Engineer: The target is a Pseudoalteromonas glycosyl transferase family 28 C-terminal domain-containing protein: MIFVTVGTQLSFDRLVKQAENWALENNYTDIVFQVGSKGYKPLTGRSFEFISGKEADDYFNEASVVIGHAGMGTILSCLSEGKPLVVMPRLYTLNEHRNDHQLATYTKLKYLDGLFPADDELTLNNAINDALKSNSKSHAFNSRAPVEITDYIKSRIYSF

The starting design is an 88-residue minibinder: NKEELKELVADLFAEYVDELEEVLFGGGYGDEDDPETKKLFSRLIDAFFDYAVKELFEEGEDADIDDVIQVFIQLDNLRKEIFKEVFQ

This is the structural model for those sequences.
Amino acid sequence: MIFVTVGTQLSFDRLVKQAENWALENNYTDIVFQVGSKGYKPLTGRSFEFISGKEADDYFNEASVVIGHAGMGTILSCLSEGKPLVVMPRLYTLNEHRNDHQLATYTKLKYLDGLFPADDELTLNNAINDALKSNSKSHAFNSRAPVEITDYIKSRIYSF
Amino acid sequence: NKEELKELVADLFAEYVDELEEVLFGGGYGDEDDPETKKLFSRLIDAFFDYAVKELFEEGEDADIDDVIQVFIQLDNLRKEIFKEVFQ
């Protein structure tokens, strides 16, 4: 299945509509969309404005390909799990974000293994097709910090 | 090179801050937002940034992009733990 996520409450209709267009053109029906608050509602597949953290984890685990925004949560989750990510940045110039931080992140990271950059509909279509052909790789990322570091950081935050 | 990696960390951190602001405050915050939540957020961001700088740039070995990703994965997992403890 393909999981399309805009990551947060903020909608990203350009991504959702273009992913839907690809799905319709390819007769791909095993697709789930998390579209954000008041986001565009696709006519194919299943769609939700919001999903729980558990539901999101389940969809991330089931997905062969994730299609998402260039947010750190989405990027880090996909890299950590070795999931192919088709990634499109929100753009300030299109009123999709209050700044260009996603564009900066996208520009720096788009060449990493497991990321499939998309900056328009043509490149999105190519990126989805390439991601579906790719193999997921195991990454040797250590998901936990040492206990000493964790305790140090918590002590700075909690003010004991 | 080291300057390019510092630029990467700064860019990633700016996006990370944006995401956390959306989660905590709905996409930015002002005077009406909870002062204790603002304090916690500010302390978390400062502690995370200081740790990332120390781990990536103050050791004798040169870091690479995989080291940057590793640090951010660890920090985001710790952030999830902290949010569970504070915003339960």
């Amino acid at each position: 299945m393909i999981f399309v996520t805009v990551g947060t409450q903020l909608s990203f209709d350009r991504l959702v509509k273009q992913a839907e267009n690809w799905a319709l053109e390819n007769n791909y029906t095993d697709i789930v969309f998390q579209v954000g608050s008041k986001g565009y509602k696709p006519l194919t597949g299943r769609s939700f404005e919001f999903i729980s953290g558990k539901e999101a984890d389940d969809y991330f685990n089931e997905a062969s390909v994730v299609i998402g925004h260039a947010g750190m949560g989405t990027i880090l989750s996909c890299l950590s799990e070795g999931k192919p990510l088709v990634v499109m940045p929100r753009l300030y110039t299109l009123n999709e974000h209050r700044n260009d931080h996603q564009l900066a992140t996208y520009t720096k990271l788009k060449y990493l293994d497991g990321l499939f950059p998309a900056d328009d509909e043509l490149t999105l279509n190519n990126a989805i097709n390439d991601a579906l052909k790719s193999n997921s790789k195991s990454h040797a990322f250590n998901s936990r910090a040492p206990v000493e570091i964790t305790d140090y950081i918590k002590s700075r935050i909690y003010s004991f | 090179n080291k300057e390019e990696l510092k630029e990467l960390v700064a860019d990633l951190f700016a996006e990370y801050v944006d995401e956390l602001e959306e989660v905590l405050f709905g996409g930015g915050y002002g005077d009406e937002d909870d002062p204790e939540t603002k304090k916690l957020f500010s302390r978390l961001i400062d502690a995370f940034f200081d740790y990332a700088v120390k781990e990536l740039f103050e050791e004798g070995e040169d870091a690479d992009i995989d080291d940057v990703i590793q640090v951010f994965i660890q920090l985001d997992n710790l952030r999830k733990e902290i949010f569970k403890e504070v915003f339960q």

Where does it sit?

Analyst: Binder helix 1 lies against target M72 and the stretch from H97 to L109. Helix 2 meets the target helix bearing I153 and R156, and helix 3 spans target L76, the F141 loop and K154. The structures are models, and every effect on binding comes from calculation rather than experiment.

Engineer: Each round edits the parent, the best binder so far. Do D50->K and I69->E improve binding, or are they a liability?

Analyst: A severe liability, by prediction. In the parent, D50 forms a salt bridge with target R156, and I69 nestles among target L79, L109, L112 and F141. The variant cannot be placed reliably, so its contacts are unknown. Charge repulsion and a buried carboxylate are both plausible causes.

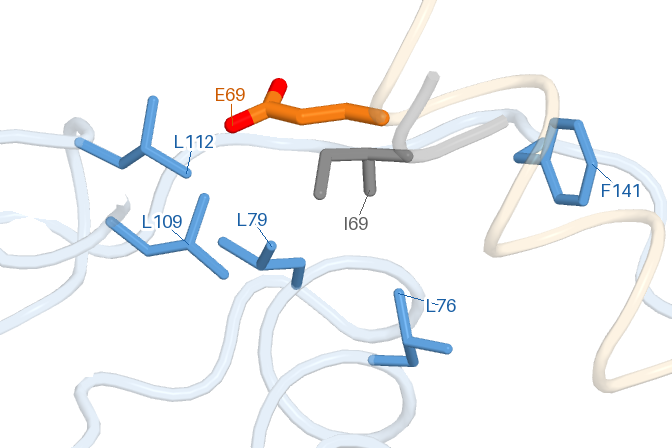
Binder I69->E, old side chain gray and new orange, with target L76, L79, L109, L112 and F141 in blue. Throughout, dashed lines are the polar contacts of just the one model drawn; the description keeps to bonds found in a majority of the models.

Engineer: Should I expect L12->E, D46->K and I73->M to leave binding intact, or change it?

Analyst: Expect a change, much for the worse. Binder position 12 gains a hydrogen bond to target T105 but loses L109, and the binder's E7 loses its salt bridge to target K108. M73 adds target L79, while position 46 stays peripheral. I suspect the charge in leucine's hydrophobic seat, though it isn't isolated.

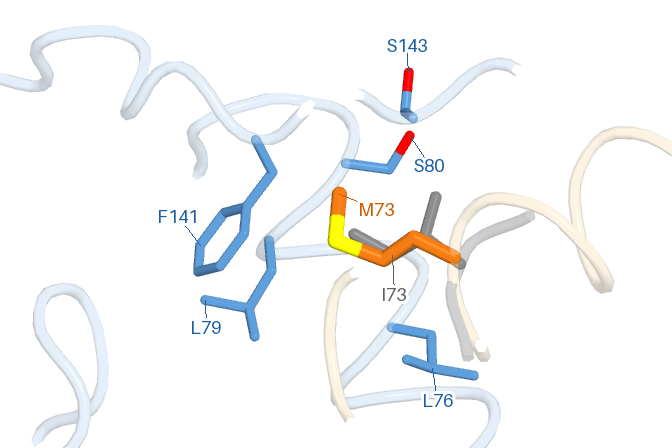
Binder I73->M with target L76, L79, S80, F141 and S143.

Engineer: Do E19->K, E22->V and I65->M strengthen or weaken the complex?

Analyst: They weaken it greatly in the model. Binder E19 hydrogen-bonds to the backbone of target M72 and G73, whereas K19 finds no lasting partner. V22 meets target Q9, and M65 loses target L112. Lysine cannot accept hydrogen bonds from backbone amides, which may contribute.

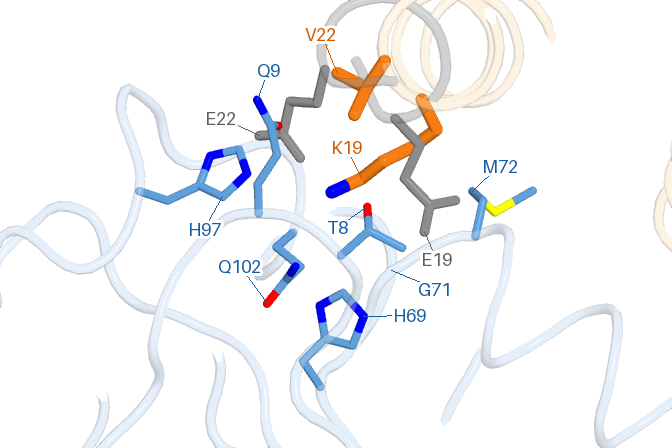
Binder E19->K and E22->V near target T8, Q9, G71 and M72.

Engineer: Are A14->F, E22->D and F72->L an improvement or a liability?

Analyst: Neither; predicted binding is about level, so the parent stays. Binder position 14 loses target H101, and L72 keeps target L76 but not M72. D22 gains a salt bridge to target R98, possibly offsetting those losses.

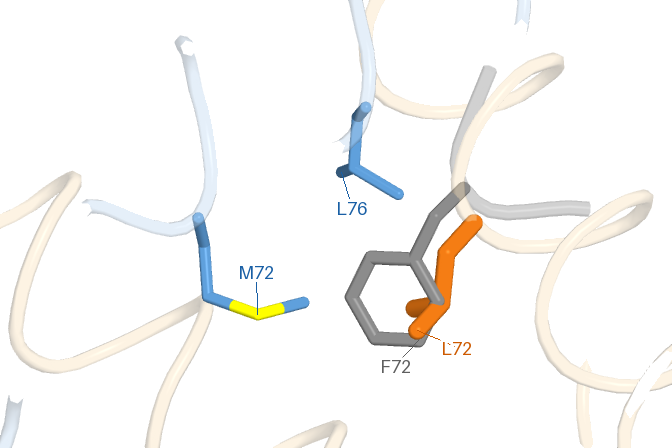
Binder F72->L with target M72 and L76.

Engineer: Should I73->H leave binding intact, or change it?

Analyst: Leave it intact, by prediction, and the parent stands. Histidine gives up target L76 but still touches S80, F141 and S143. This partly polar spot seems to tolerate a polar ring.

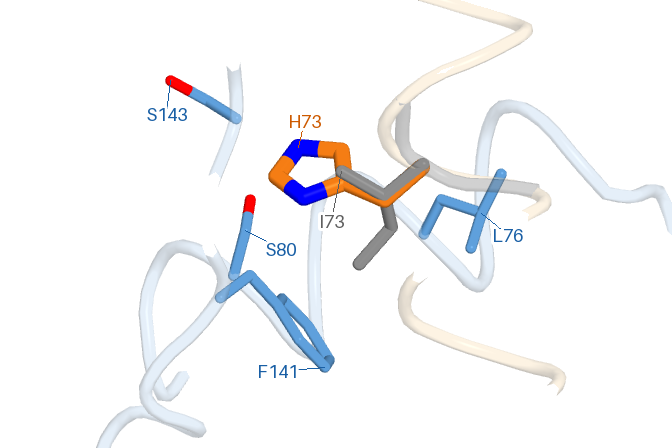
Binder I73->H with target L76, S80, F141 and S143.

Engineer: Do R43->K and N77->D strengthen or weaken the complex?

Analyst: They strengthen it in the model, and both carry forward. Binder K43 keeps target I157, adds F160 and hydrogen-bonds to the S159 backbone. D77 rests against target S143, its hydrogen bond moving from that backbone to A145's. Some contacts elsewhere lapse, and either edit could supply the gain.

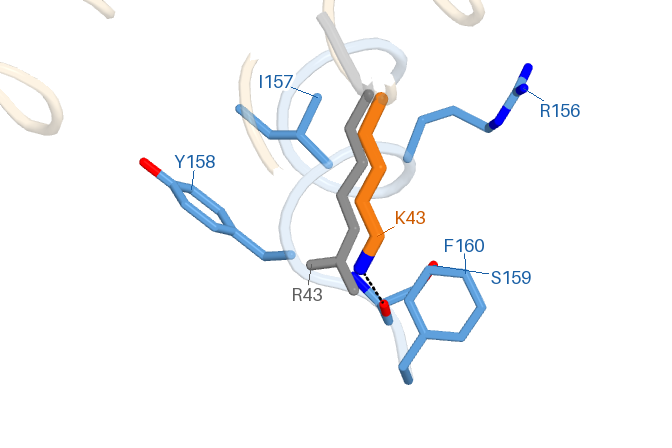
Binder R43->K with target R156 through F160.

Engineer: Does F72->Q improve binding, or is it a liability?

Analyst: It's a large predicted liability. Glutamine keeps target L76 but loses M72, and binder D77 loses its backbone hydrogen bond. Leucine also loses M72, without an overall cost in its round, so the likelier problem is a polar amide in a hydrophobic patch.

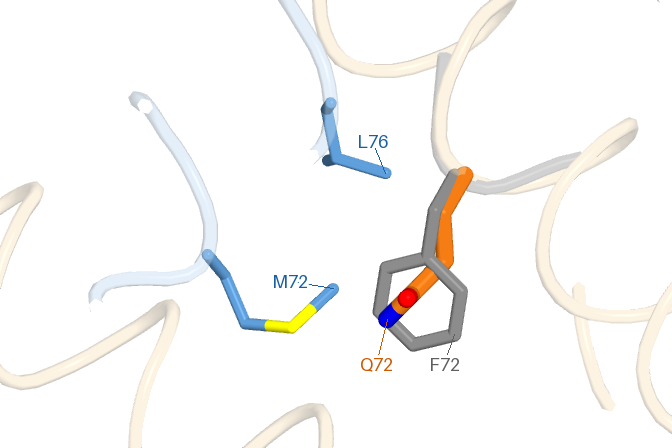
Binder F72->Q with target M72 and L76.

Engineer: Should I expect E15->N to leave binding intact, or change it?

Analyst: Expect a change for the better; N15 joins the parent. Like glutamate, it touches target M72, H101 and Q102, but it trades contact with G71 for hydrogen bonds to T105 and the A70 backbone. A shorter polar side chain appears to fit this recess better.

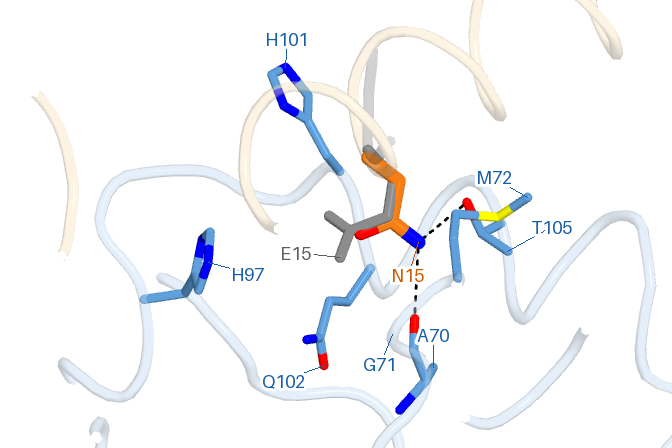
Binder E15->N with target A70, G71, M72, H101, Q102 and T105.

Engineer: Do D11->P, D18->E and L40->K strengthen or weaken the complex?

Analyst: They weaken it, as computed. Binder P11 loses target A104 and the salt bridge to K108, and proline may distort helix 1. E18 keeps aspartate's polar partners but loses target H97, while K40 settles against target I157. Proline is my suspect, but the effects aren't separated.

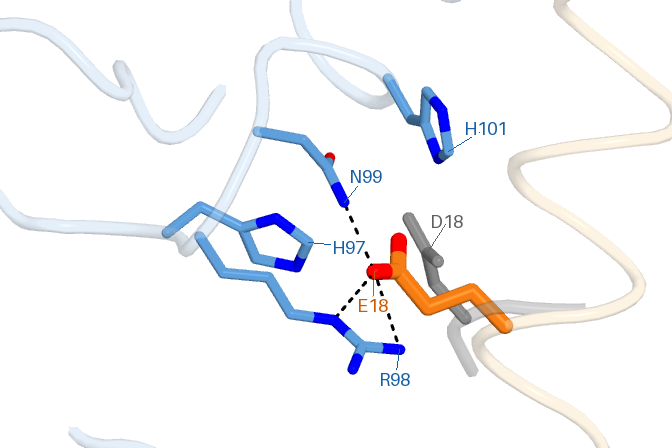
Binder D18->E with target H97, R98, N99 and H101.

Engineer: Do E19->S, I65->K and D66->N improve binding, or are they a liability?

Analyst: Neither; they're predicted to be neutral and aren't kept. Binder S19 retains the hydrogen bond to target M72's backbone, though not G73's. K65 exchanges target L109 and L112 for a hydrogen bond to the K108 backbone, and N66 lies against target H139 and F141.

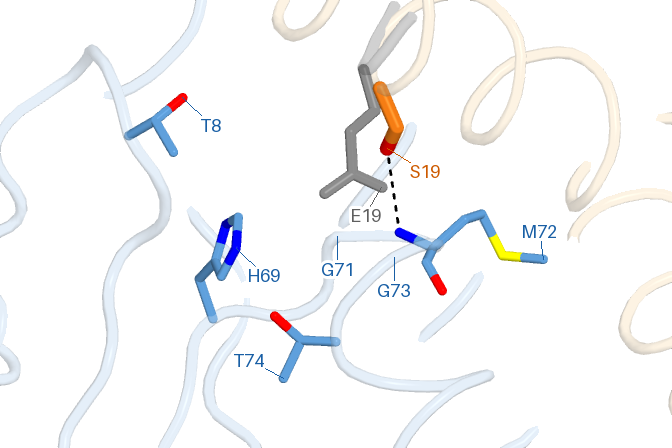
Binder E19->S near target G71, M72 and G73.

Engineer: Should Y29->I and I65->K leave binding intact, or change it?

Analyst: Leave it intact in the model, so the parent is unchanged. Binder loop position 29 has no stable target contact either way. K65 again swaps hydrophobic contacts for the backbone of target K108, apparently an even trade.

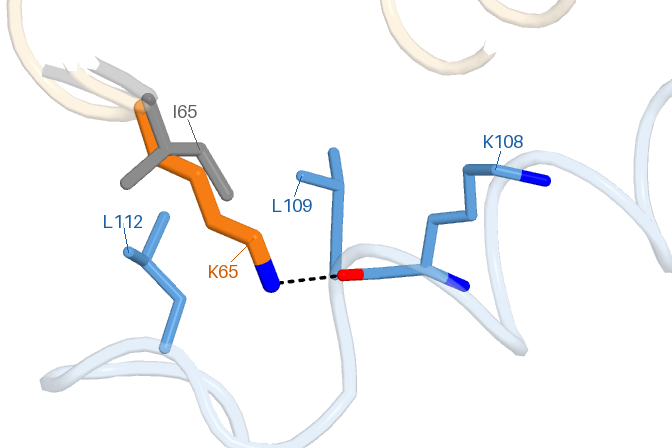
Binder I65->K with target K108, L109 and L112.

Engineer: Do N15->E, Y16->F and D77->N strengthen or weaken the complex?

Analyst: They sharply weaken the modelled complex. Binder E15 forfeits the hydrogen bonds to target A70 and T105, and N77 returns from target A145 to S143. F16 touches target M72 as tyrosine does. Undoing N15, which helps on its own, probably explains part of the drop.

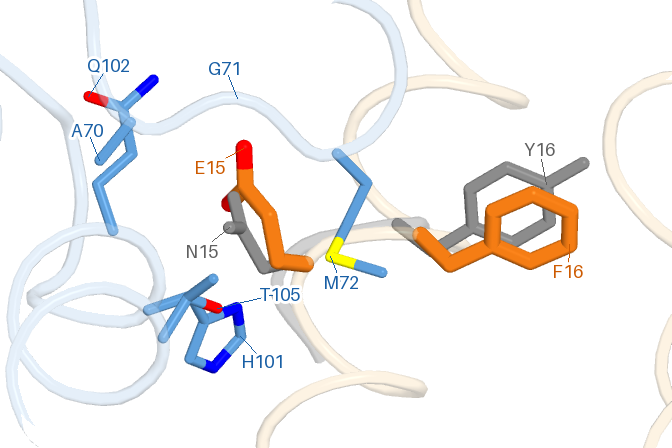
Binder N15->E and Y16->F with target A70, M72, H101, Q102 and T105.

Engineer: Are Y16->F, E19->S and D76->W an improvement or a liability?

Analyst: A predicted improvement, and all three carry forward. Binder F16 now reaches target L76 as well as M72, and W76 covers target G73 besides L76. S19 holds target M72's backbone, while binder E22 gains hydrogen bonds to the backbone of target T8 and Q9. Broader hydrophobic cover may help, but no single edit can claim the credit.

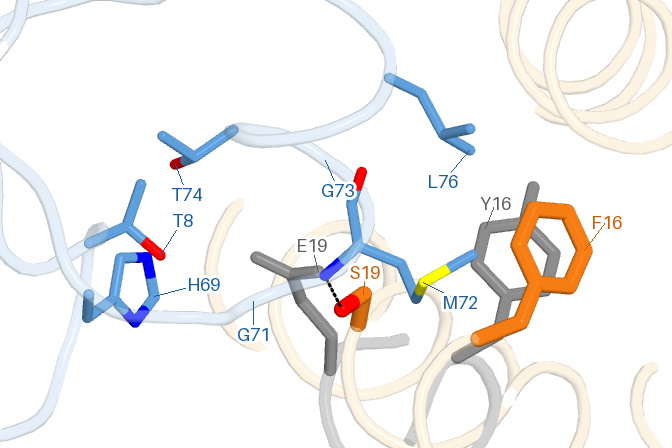
Binder E19->S and Y16->F near target T8, G71, M72, G73 and L76.

Engineer: Should I expect D11->E, A47->F and I73->N to leave binding intact, or change it?

Analyst: Expect a change for the worse. Binder E11 loses the salt bridge to target K108. F47 only grazes target I153 and R156, where alanine fits closely, and binder D50 lets go of R156. N73 merely brushes isoleucine's pocket around target S80. Extra bulk may displace helix 2, though any of these edits could contribute.

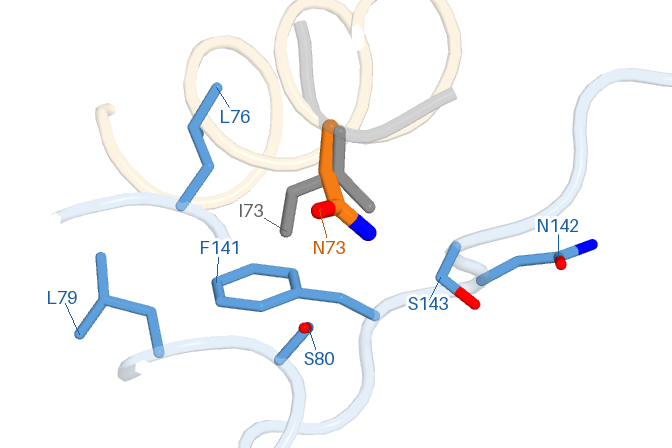
Binder I73->N with target L76, L79, S80, F141, N142 and S143.

Engineer: Do N15->D and D66->F strengthen or weaken the complex?

Analyst: Neither, by prediction, so the parent stays. Binder D15 keeps the hydrogen bond to target T105 and switches backbone partners from A70 to M72, suggesting that length matters more than charge here. F66 loses a hydrogen bond to target H139 but adds contact with L112 and F141.

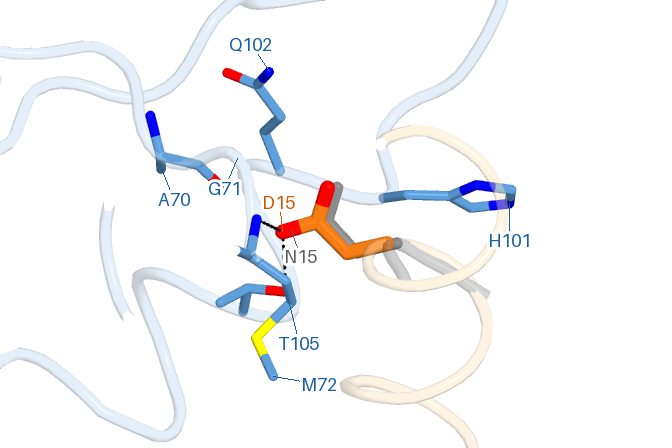
Binder N15->D with target A70, G71, M72, H101, Q102 and T105.

Engineer: Which design comes out best?

Analyst: The one carrying E15->N, Y16->F, E19->S, R43->K, D76->W and N77->D. Its interface is confidently modelled, and its predicted binding is far better than the start's: NKEELKELVADLFANFVDSLEEVLFGGGYGDEDDPETKKLFSKLIDAFFDYAVKELFEEGEDADIDDVIQVFIQLWDLRKEIFKEVFQ

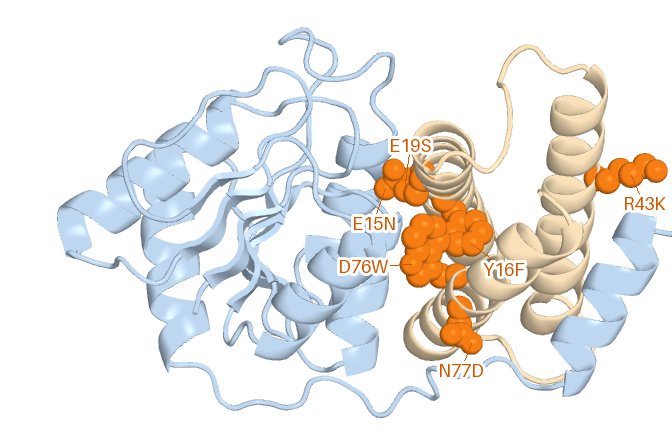
The final complex, target pale blue and binder pale orange, with side chains that differ from the start as orange spheres.

Engineer: What does this target want from a binder?

Analyst: The predictions favor hydrophobic cover over target M72, L76, L79 and L109, supplied by binder L12, F16, I69, F72 and W76. The evidence is cleanest at position 72, since the others change only in combinations. Binder L44, A47, F48, L78 and I82 make a second patch over target I153 and I157.

Around these, they favor a short polar residue at binder position 15 to reach target T105, and hydrogen-bond acceptors at 19 and 77 facing target backbone. Binder D11, D18 and D50 pair with target K108, R98 and R156 respectively. Binder positions 29, 65 and 66 look permissive, and 73 takes isoleucine or histidine.

They argue against glutamine at binder position 72 and the longer glutamate at 15. Less certainly, because the edits come grouped, they disfavor acids at 12 and 69, lysine at 19 and 50, proline at 11 and bulk at 47.